Side-chain chemistry of a nanobody against a metal-sulfur cluster assembly factor

A surface that mixes acids, bases and aromatic rings poses an awkward chemical problem. A binder must cover the nonpolar patches while replacing the water it strips from the polar groups, and a charge that suits one neighbor may repel the next. The site considered here, formed by helices and loops of a metal-sulfur cluster assembly factor from Bacteroidota, is such a surface. All structures and effects on binding described below come from computational prediction, and none from experiment.

The target sequence is: MNIKTNSNEKCNYALQDLYHVDDPEIGLNIVDLGLLYEMYFDEVDNKLMCIMTLTTQFCPMGDAITTDTRASLAKSFPDWEVTVNLTFDPAWNFSMISPEGRTFLGR

The starting binder, a nanobody of 121 residues, is: QVQLVESGGGLVQPGGSLRLSCAASGITIEYGRLGWYRQAPGKQRELVARSRPFQPTIYADSVKGRFTISRDNDKSTVYLQMNSLKPEDTAVYYCNIRGRRIGGRGRIDSWGQGTQVTVSS

Co-folded model of the target and the binder:
């Protein structure tokens, strides 16, 4: 996976709970979909910033997906301030789907 | 298969010590949430100790300074060192691990069968 981060260790730890967060229209988790662009960990102030996208900016489930993402990160890092920001730059595309995600989708 | 097996319980006099072990198979304990819980007869199960990655370990007030949770990643084993045992520590002790399934992704929550600790003179 190609998530920009300042801590591979903390990022990989967080990903293990994020595999349970799905895009409900597609039925695939957001890690395999490639929706996570950045995770930044500020250890001084215990702040986690996650930058992510959606498969389209018109996704009706966008609020639910971002809410579930934030909840998962808060579960992984209790007592940290967690912020999840959406971006569509770069726009998501199918090349961002992991090999496991492609198998799930039949591609 | 994921399996947690507790051991090390038994009968001990007040002031004594015991070391509980929880051998984990099928699940990783490295970067896992590790916990020990206990349940005395007629009471609800209560948290004794919890270790989370990147966060301080939590102990129940009644055991602080006497009990220590630890792990050995190479042996896939979680421990609870119990010192200065009191009759009120008598309970069945359960190991709880939320960790990644070996060969898989994502964390799952697992429980052991429990081990009896009895503190009496």
């Amino acid at each position: 996976m190609n998530i920009k981060t300042n801590s591979n260790e903390k990022c990989n730890y967080a990903l293990q709970d994020l595999y349970h967060v799905d895009d409900p229209e597609i039925g695939l988790n957001i890690v395999d979909l490639g929706l996570l662009y950045e995770m930044y960990f500020d250890e001084v102030d215990n702040k986690l910033m996650c930058i992510m996208t959606l498969t389209t900016q018109f996704c009706p489930m966008g609020d639910a997906i971002t809410t579930d993402t934030r909840a998962s990160l808060a579960k992984s890092f209790p007592d940290w301030e967690v912020t999840v920001n959406l971006t569509f730059d770069p726009a998501w595309n199918f090349s961002m789907i992991s090999p496991e995600g492609r198998t799930f989708l039949g591609r | 298969q994921v399996q947690l097996v507790e051991s090390g319980g038994g009968l001990v006099q007040p002031g004594g010590s015991l070391r509980l072990s929880c051998a984990a198979s099928g699940i990783t304990i490295e970067y896992g949430r590790l916990g020990w819980y206990r349940q005395a007869p007629g009471k609800q199960r209560e948290l004794v100790a919890r270790s989370r990655p990147f966060q301080p370990t939590i102990y129940a007030d009644s055991v602080k300074g006497r009990f220590t949770i630890s792990r050995d990643n190479d042996k896939s084993t979680v421990y609870l060192q119990m010192n200065s045992l009191k009759p009120e520590d008598t309970a069945v002790y359960y190991c709880n691990i939320r960790g990644r399934r070996i060969g898989g992704r994502g964390r799952i929550d697992s429980w052991g069968q429990g081990t009896q600790v009895t503190v009496s003179s």

Residues are numbered sequentially along each chain, without an antibody numbering scheme. In the starting model, the binder's CDR1 reaches target Glu9, its CDR2 lies against Lys10, Tyr13, Phe77 and Pro78, and its CDR3 sets arginines beside the target's Asp17 and Asp32. Each round modifies the best design so far, called the reference, and is judged against it.

Round 1 changes Arg52 to Val in CDR2, and the predicted change in binding is negligible. The arginine rests against target Pro78, whereas the valine only grazes that residue, Tyr13 and Ser76. With no salt bridge or hydrogen bond to lose, the long charged side chain appears dispensable. The reference stays as it is.

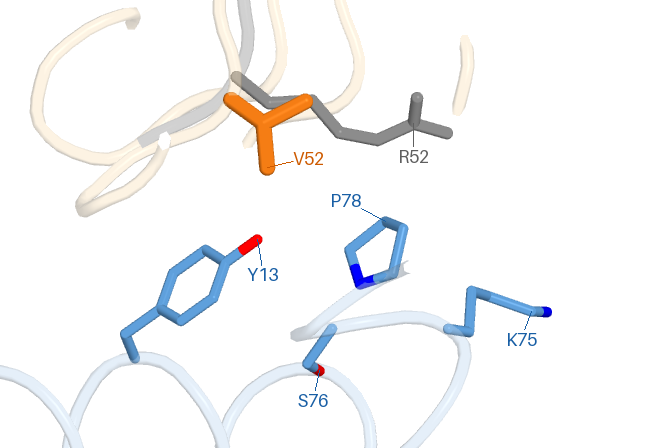
Arg52 to Val near target Tyr13, Ser76 and Pro78, with the old side chain gray, the new one orange and target residues blue. Here and below, any dashes link polar atoms that lie close in one sampled model; the text counts only contacts that most of the models share.

Round 2 combines Arg52 to Val with Gln55 to Asn, also in CDR2, and the binder's modelled hold on the target is stronger. Val52 now lies against target Pro78, the only residue that Gln55 touches in the reference. Asn55 keeps that contact, adds Phe77 and forms hydrogen bonds to the target backbone at Ser76 and Asp79. Nearby, the backbone of binder Phe54 bonds to target Trp80, and binder Pro56 meets Asp79. Since valine alone makes little difference, the gain probably comes from the shorter amide fitting the target loop, at least alongside Val52. Both substitutions enter the reference.

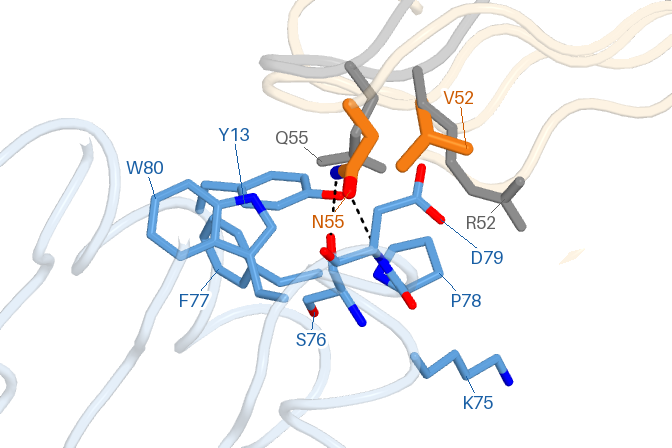
Arg52 to Val and Gln55 to Asn beside the target segment from Lys75 to Trp80.

Round 3 changes Pro53 to Asp in CDR2, and the variant is predicted to bind far less favorably than the reference. Proline sits against target Tyr13, which aspartate hardly reaches. Binder Val52 also leaves Pro78 and Asn55 leaves Phe77, although Arg105 gains a hydrogen bond to target Tyr19. Proline probably supplies both a nonpolar face and a backbone restraint that positions its neighbors, and it is retained.

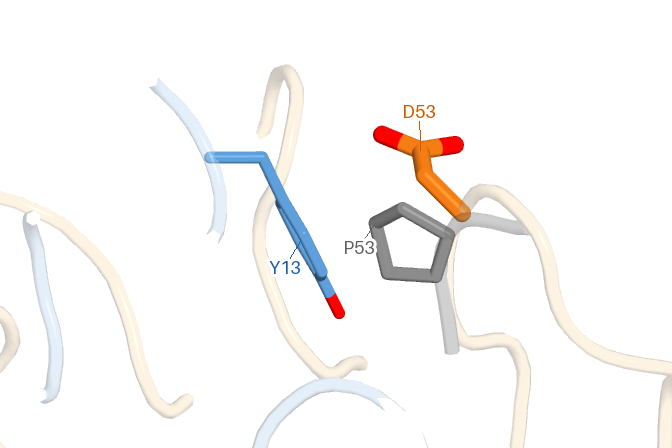
Pro53 to Asp beside target Tyr13.

Round 4 changes Phe54 to Leu in CDR2, and the variant is expected to lose much of its affinity. The phenyl ring nestles among target Glu9, Lys10, Tyr13 and Phe77, while with leucine no reliable placement of the binder emerges. Hydrophobicity alone seems insufficient, perhaps because a branched chain cannot reproduce the broad, flat face of a ring. Phe54 stays.

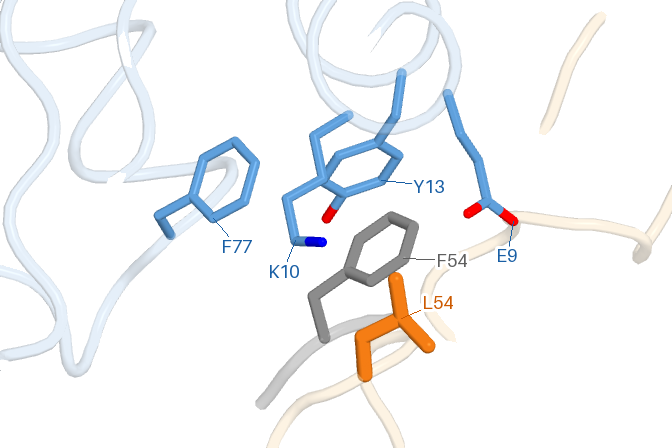
Phe54 to Leu, overlaid on the reference pose, among target Glu9, Lys10, Tyr13 and Phe77.

Round 5 pairs Phe54 to Arg with Arg105 to Tyr in CDR3, giving a far worse predicted binder. In the reference, Arg105 forms a salt bridge with target Asp32 and lies against Tyr19 and Glu100. The pair removes that charge and the phenyl ring together, and the variant's position on the target is too uncertain to interpret. Neither substitution can be assigned the loss, and neither is kept.

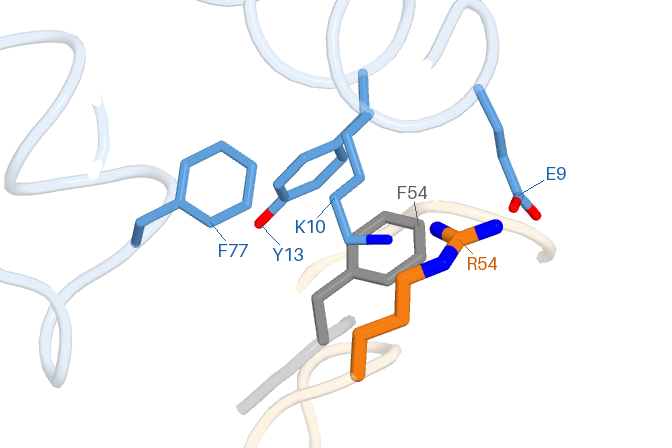
Phe54 to Arg, overlaid on the reference pose, among target Glu9, Lys10, Tyr13 and Phe77.

Round 6 changes Ile58 to Lys in CDR2, and the computed change in binding is a large increase. Isoleucine makes no persistent contact with the target, but lysine reaches Asp79 and forms a salt bridge. In CDR3, binder Arg100 also settles against target Gln16. A long cationic side chain evidently adds a charge pair at the edge of the interface without sacrificing an existing contact. This variant becomes the reference.

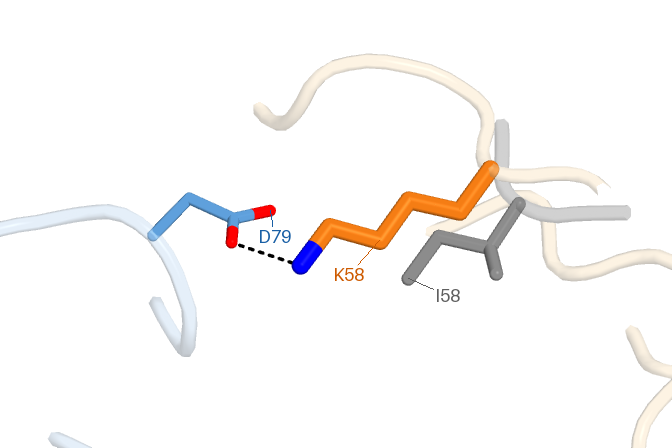
Ile58 to Lys beside target Asp79.

Round 7 changes Asn55 to Leu, and the predicted hold on the target is much weaker. Leucine touches target Phe77 and Trp80 but cannot make the amide's hydrogen bonds to the loop backbone. The binder shifts: its Arg50 meets Pro78 and its Val52 meets Tyr13, while its Tyr31 loses Glu9 and its Phe54 loses Phe77. Because the two side chains are similar in size, the loss of polarity is the likely cause. Asparagine is retained.

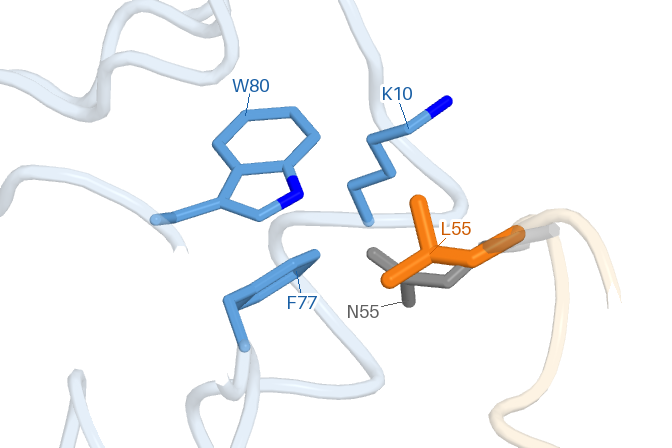
Asn55 to Leu near target Lys10, Phe77 and Trp80, with the earlier binder overlaid on the new pose.

Round 8 changes Asn55 to Tyr, and the modelled complex is far less favorable than the reference. No dependable binding geometry is found, so the tyrosine's contacts are unknown. Its hydroxyl can form hydrogen bonds, but at the end of a bulky ring it is probably misplaced for the backbone groups that asparagine reaches. The reference is unchanged.

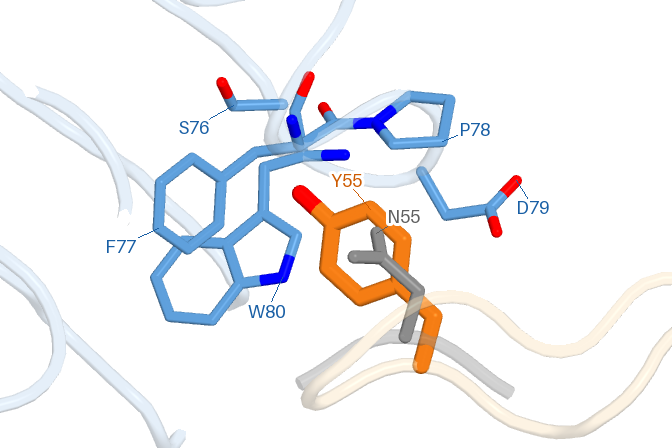
Asn55 to Tyr, overlaid on the reference pose, beside target Ser76 to Trp80.

Round 9 combines Pro56 to Ala in CDR2 with Gly106 to Glu in CDR3, and the variant is expected to lose affinity. Position 56 trades its packing on target Asp79 for a backbone hydrogen bond to it. Position 106 gives up a backbone hydrogen bond to target Gln16 and instead leans on His20, while binder Arg107 bonds to the side chain of Tyr13 in place of its backbone. Proline and glycine both have unusual backbone preferences, so either replacement could disturb its loop. Both are set aside.

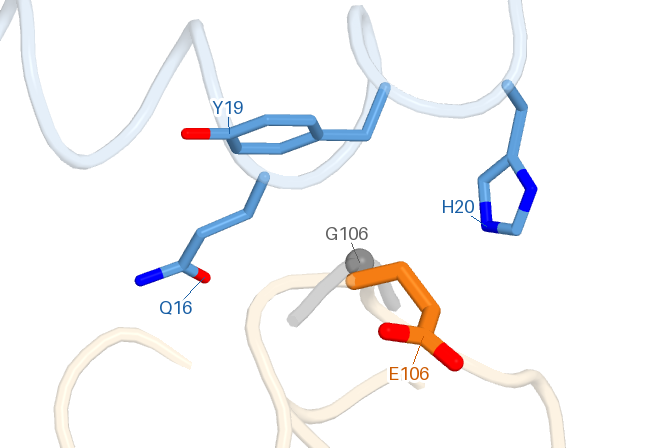
Gly106 to Glu near target Gln16, Tyr19 and His20.

Round 10 changes Tyr31 to Ile in CDR1, producing a much poorer predicted binder. Tyrosine both lies against target Glu9 and forms a hydrogen bond to it, whereas isoleucine touches Tyr13 instead. Binder Arg100 also leaves Gln16, and Arg105 gains a hydrogen bond to Tyr19. The shorter, nonpolar side chain presumably lacks the reach and the donor needed for the glutamate. Tyr31 remains.

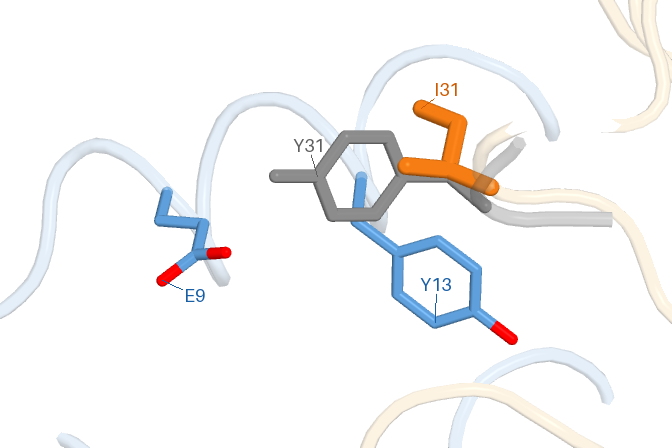
Tyr31 to Ile near target Glu9 and Tyr13.

Round 11 pairs Phe54 to Ala with Asn55 to Val, and the predicted change in binding is a large decrease. The variant has neither the ring that contacts target Tyr13 and Phe77 nor the amide that bonds to the loop, and it cannot be placed with confidence. The result agrees with the single substitutions at these positions, although it does not separate their contributions. Neither change is carried forward.

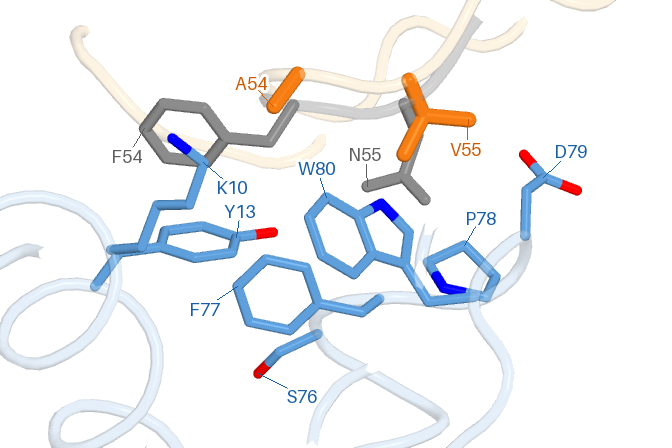
Phe54 to Ala and Asn55 to Val, overlaid on the reference pose, near target Lys10, Tyr13 and Ser76 to Trp80.

Round 12 changes Phe54 to Ile, and the computed hold on the target is far weaker. As with leucine, the model finds no trustworthy arrangement of the complex. Two differently branched side chains thus fall short of the ring, supporting the inference that the space between target Lys10, Tyr13 and Phe77 favors the size and flatness of phenylalanine. The reference stands.

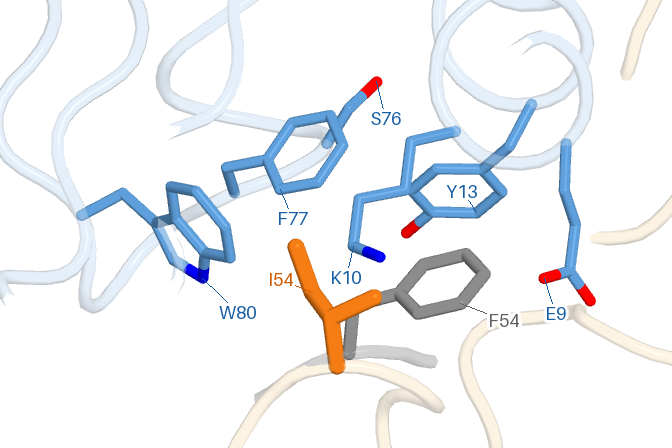
Phe54 to Ile, overlaid on the reference pose, among target Glu9, Lys10, Tyr13, Phe77 and Trp80.

Round 13 changes Arg105 to Lys, and the variant is predicted to bind less favorably than the reference. Lysine preserves the salt bridge with target Asp32 and the contact with Tyr19, but no longer touches Glu100. Charge therefore seems to be only part of the arginine's contribution, with its longer reach and broad guanidinium group covering more surface. Arginine is kept.

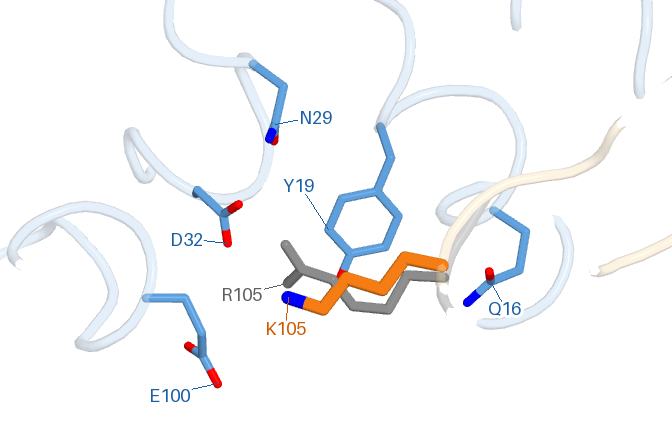
Arg105 to Lys near target Tyr19, Asp32 and Glu100.

Round 14 changes Arg100 to Lys in CDR3, and the variant is expected to keep about the same affinity. Either side chain simply rests on target Gln16. The exchange that is costly at position 105 is tolerated here, plausibly because this contact does not need a guanidinium group. The reference keeps Arg100.

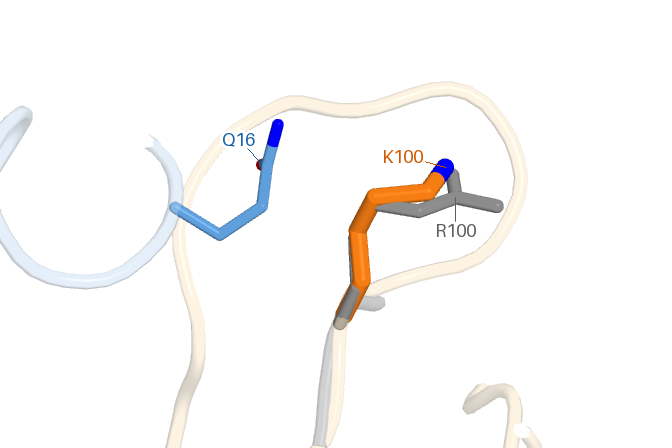
Arg100 to Lys beside target Gln16.

Round 15 changes Arg98 to Glu in CDR3, yielding a better predicted binder. The arginine forms a salt bridge with target Asp17 but also presses against the like-charged Lys75. Glutamate pairs with Lys75 instead, while Arg33 in the binder's CDR1 takes up Asp17 and forms a hydrogen bond to Tyr13. Arg33 is itself near Lys75, so some repulsion may persist, but both target charges now have a partner, which probably explains the gain. Glu98 joins the reference.

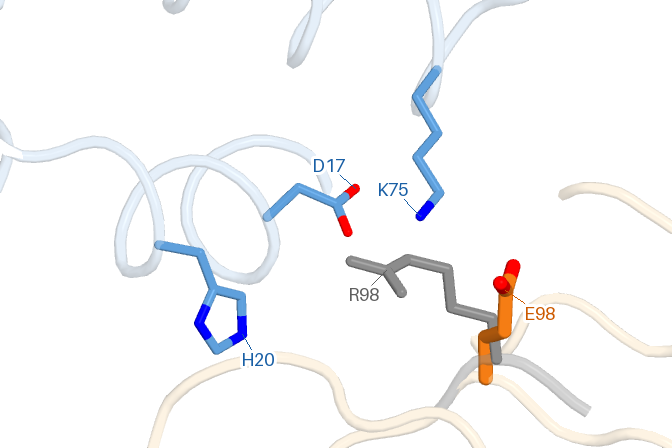
Arg98 to Glu near target Asp17, His20 and Lys75.

Round 16 changes Lys58 to Arg, and the modelled change in binding is negligible. Both side chains form the salt bridge with target Asp79, suggesting that a positive charge with enough reach matters more here than its shape. Lysine remains in the reference.

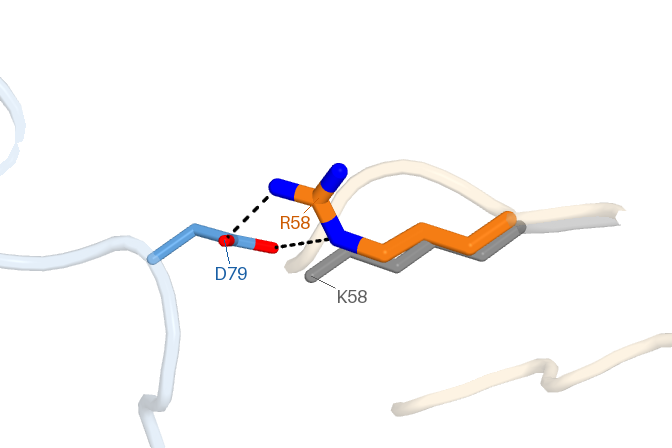
Lys58 to Arg beside target Asp79.

The best design overall is the reference from round 15, which carries Arg52 to Val, Gln55 to Asn, Ile58 to Lys and Arg98 to Glu. It is predicted to bind far better than the starting nanobody, with a confidently modelled interface.

Its sequence is: QVQLVESGGGLVQPGGSLRLSCAASGITIEYGRLGWYRQAPGKQRELVARSVPFNPTKYADSVKGRFTISRDNDKSTVYLQMNSLKPEDTAVYYCNIEGRRIGGRGRIDSWGQGTQVTVSS

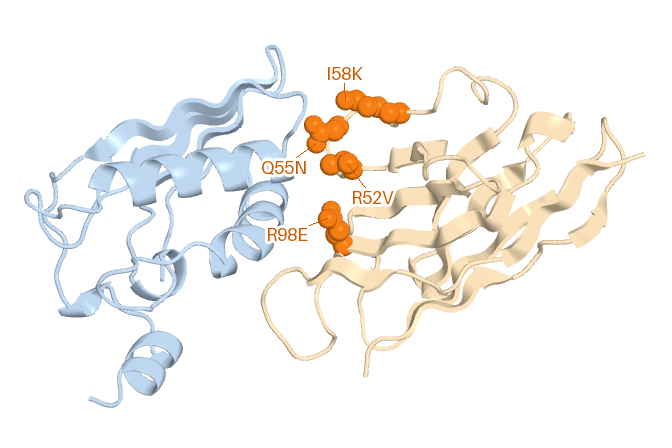
The final complex, with the target pale blue, the binder pale orange and the side chains that differ from the start shown as orange spheres.

The predictions favor a binder whose CDR2 fits closely between the target's Tyr13 helix and Phe77 loop. This calls for proline at binder position 53, a phenyl ring at 54 and a short amide at 55 to bond with the loop backbone, while position 52 accepts valine or arginine. Around this core, the models favor tyrosine at 31 for target Glu9, lysine or arginine at 58 for Asp79, arginine at 105 for Asp32, and glutamate at 98 for Lys75, with binder Arg33 serving Asp17. Binder Arg107 contacts target Tyr13, Gln16, Asp17 and His20, although its importance is untested. The predictions argue against aliphatic replacements at 31, 54 or 55, a bulky ring at 55, aspartate at 53, lysine at 105, replacing Pro56 and Gly106 together, and a positive charge beside target Lys75 with no acidic partner to offset it.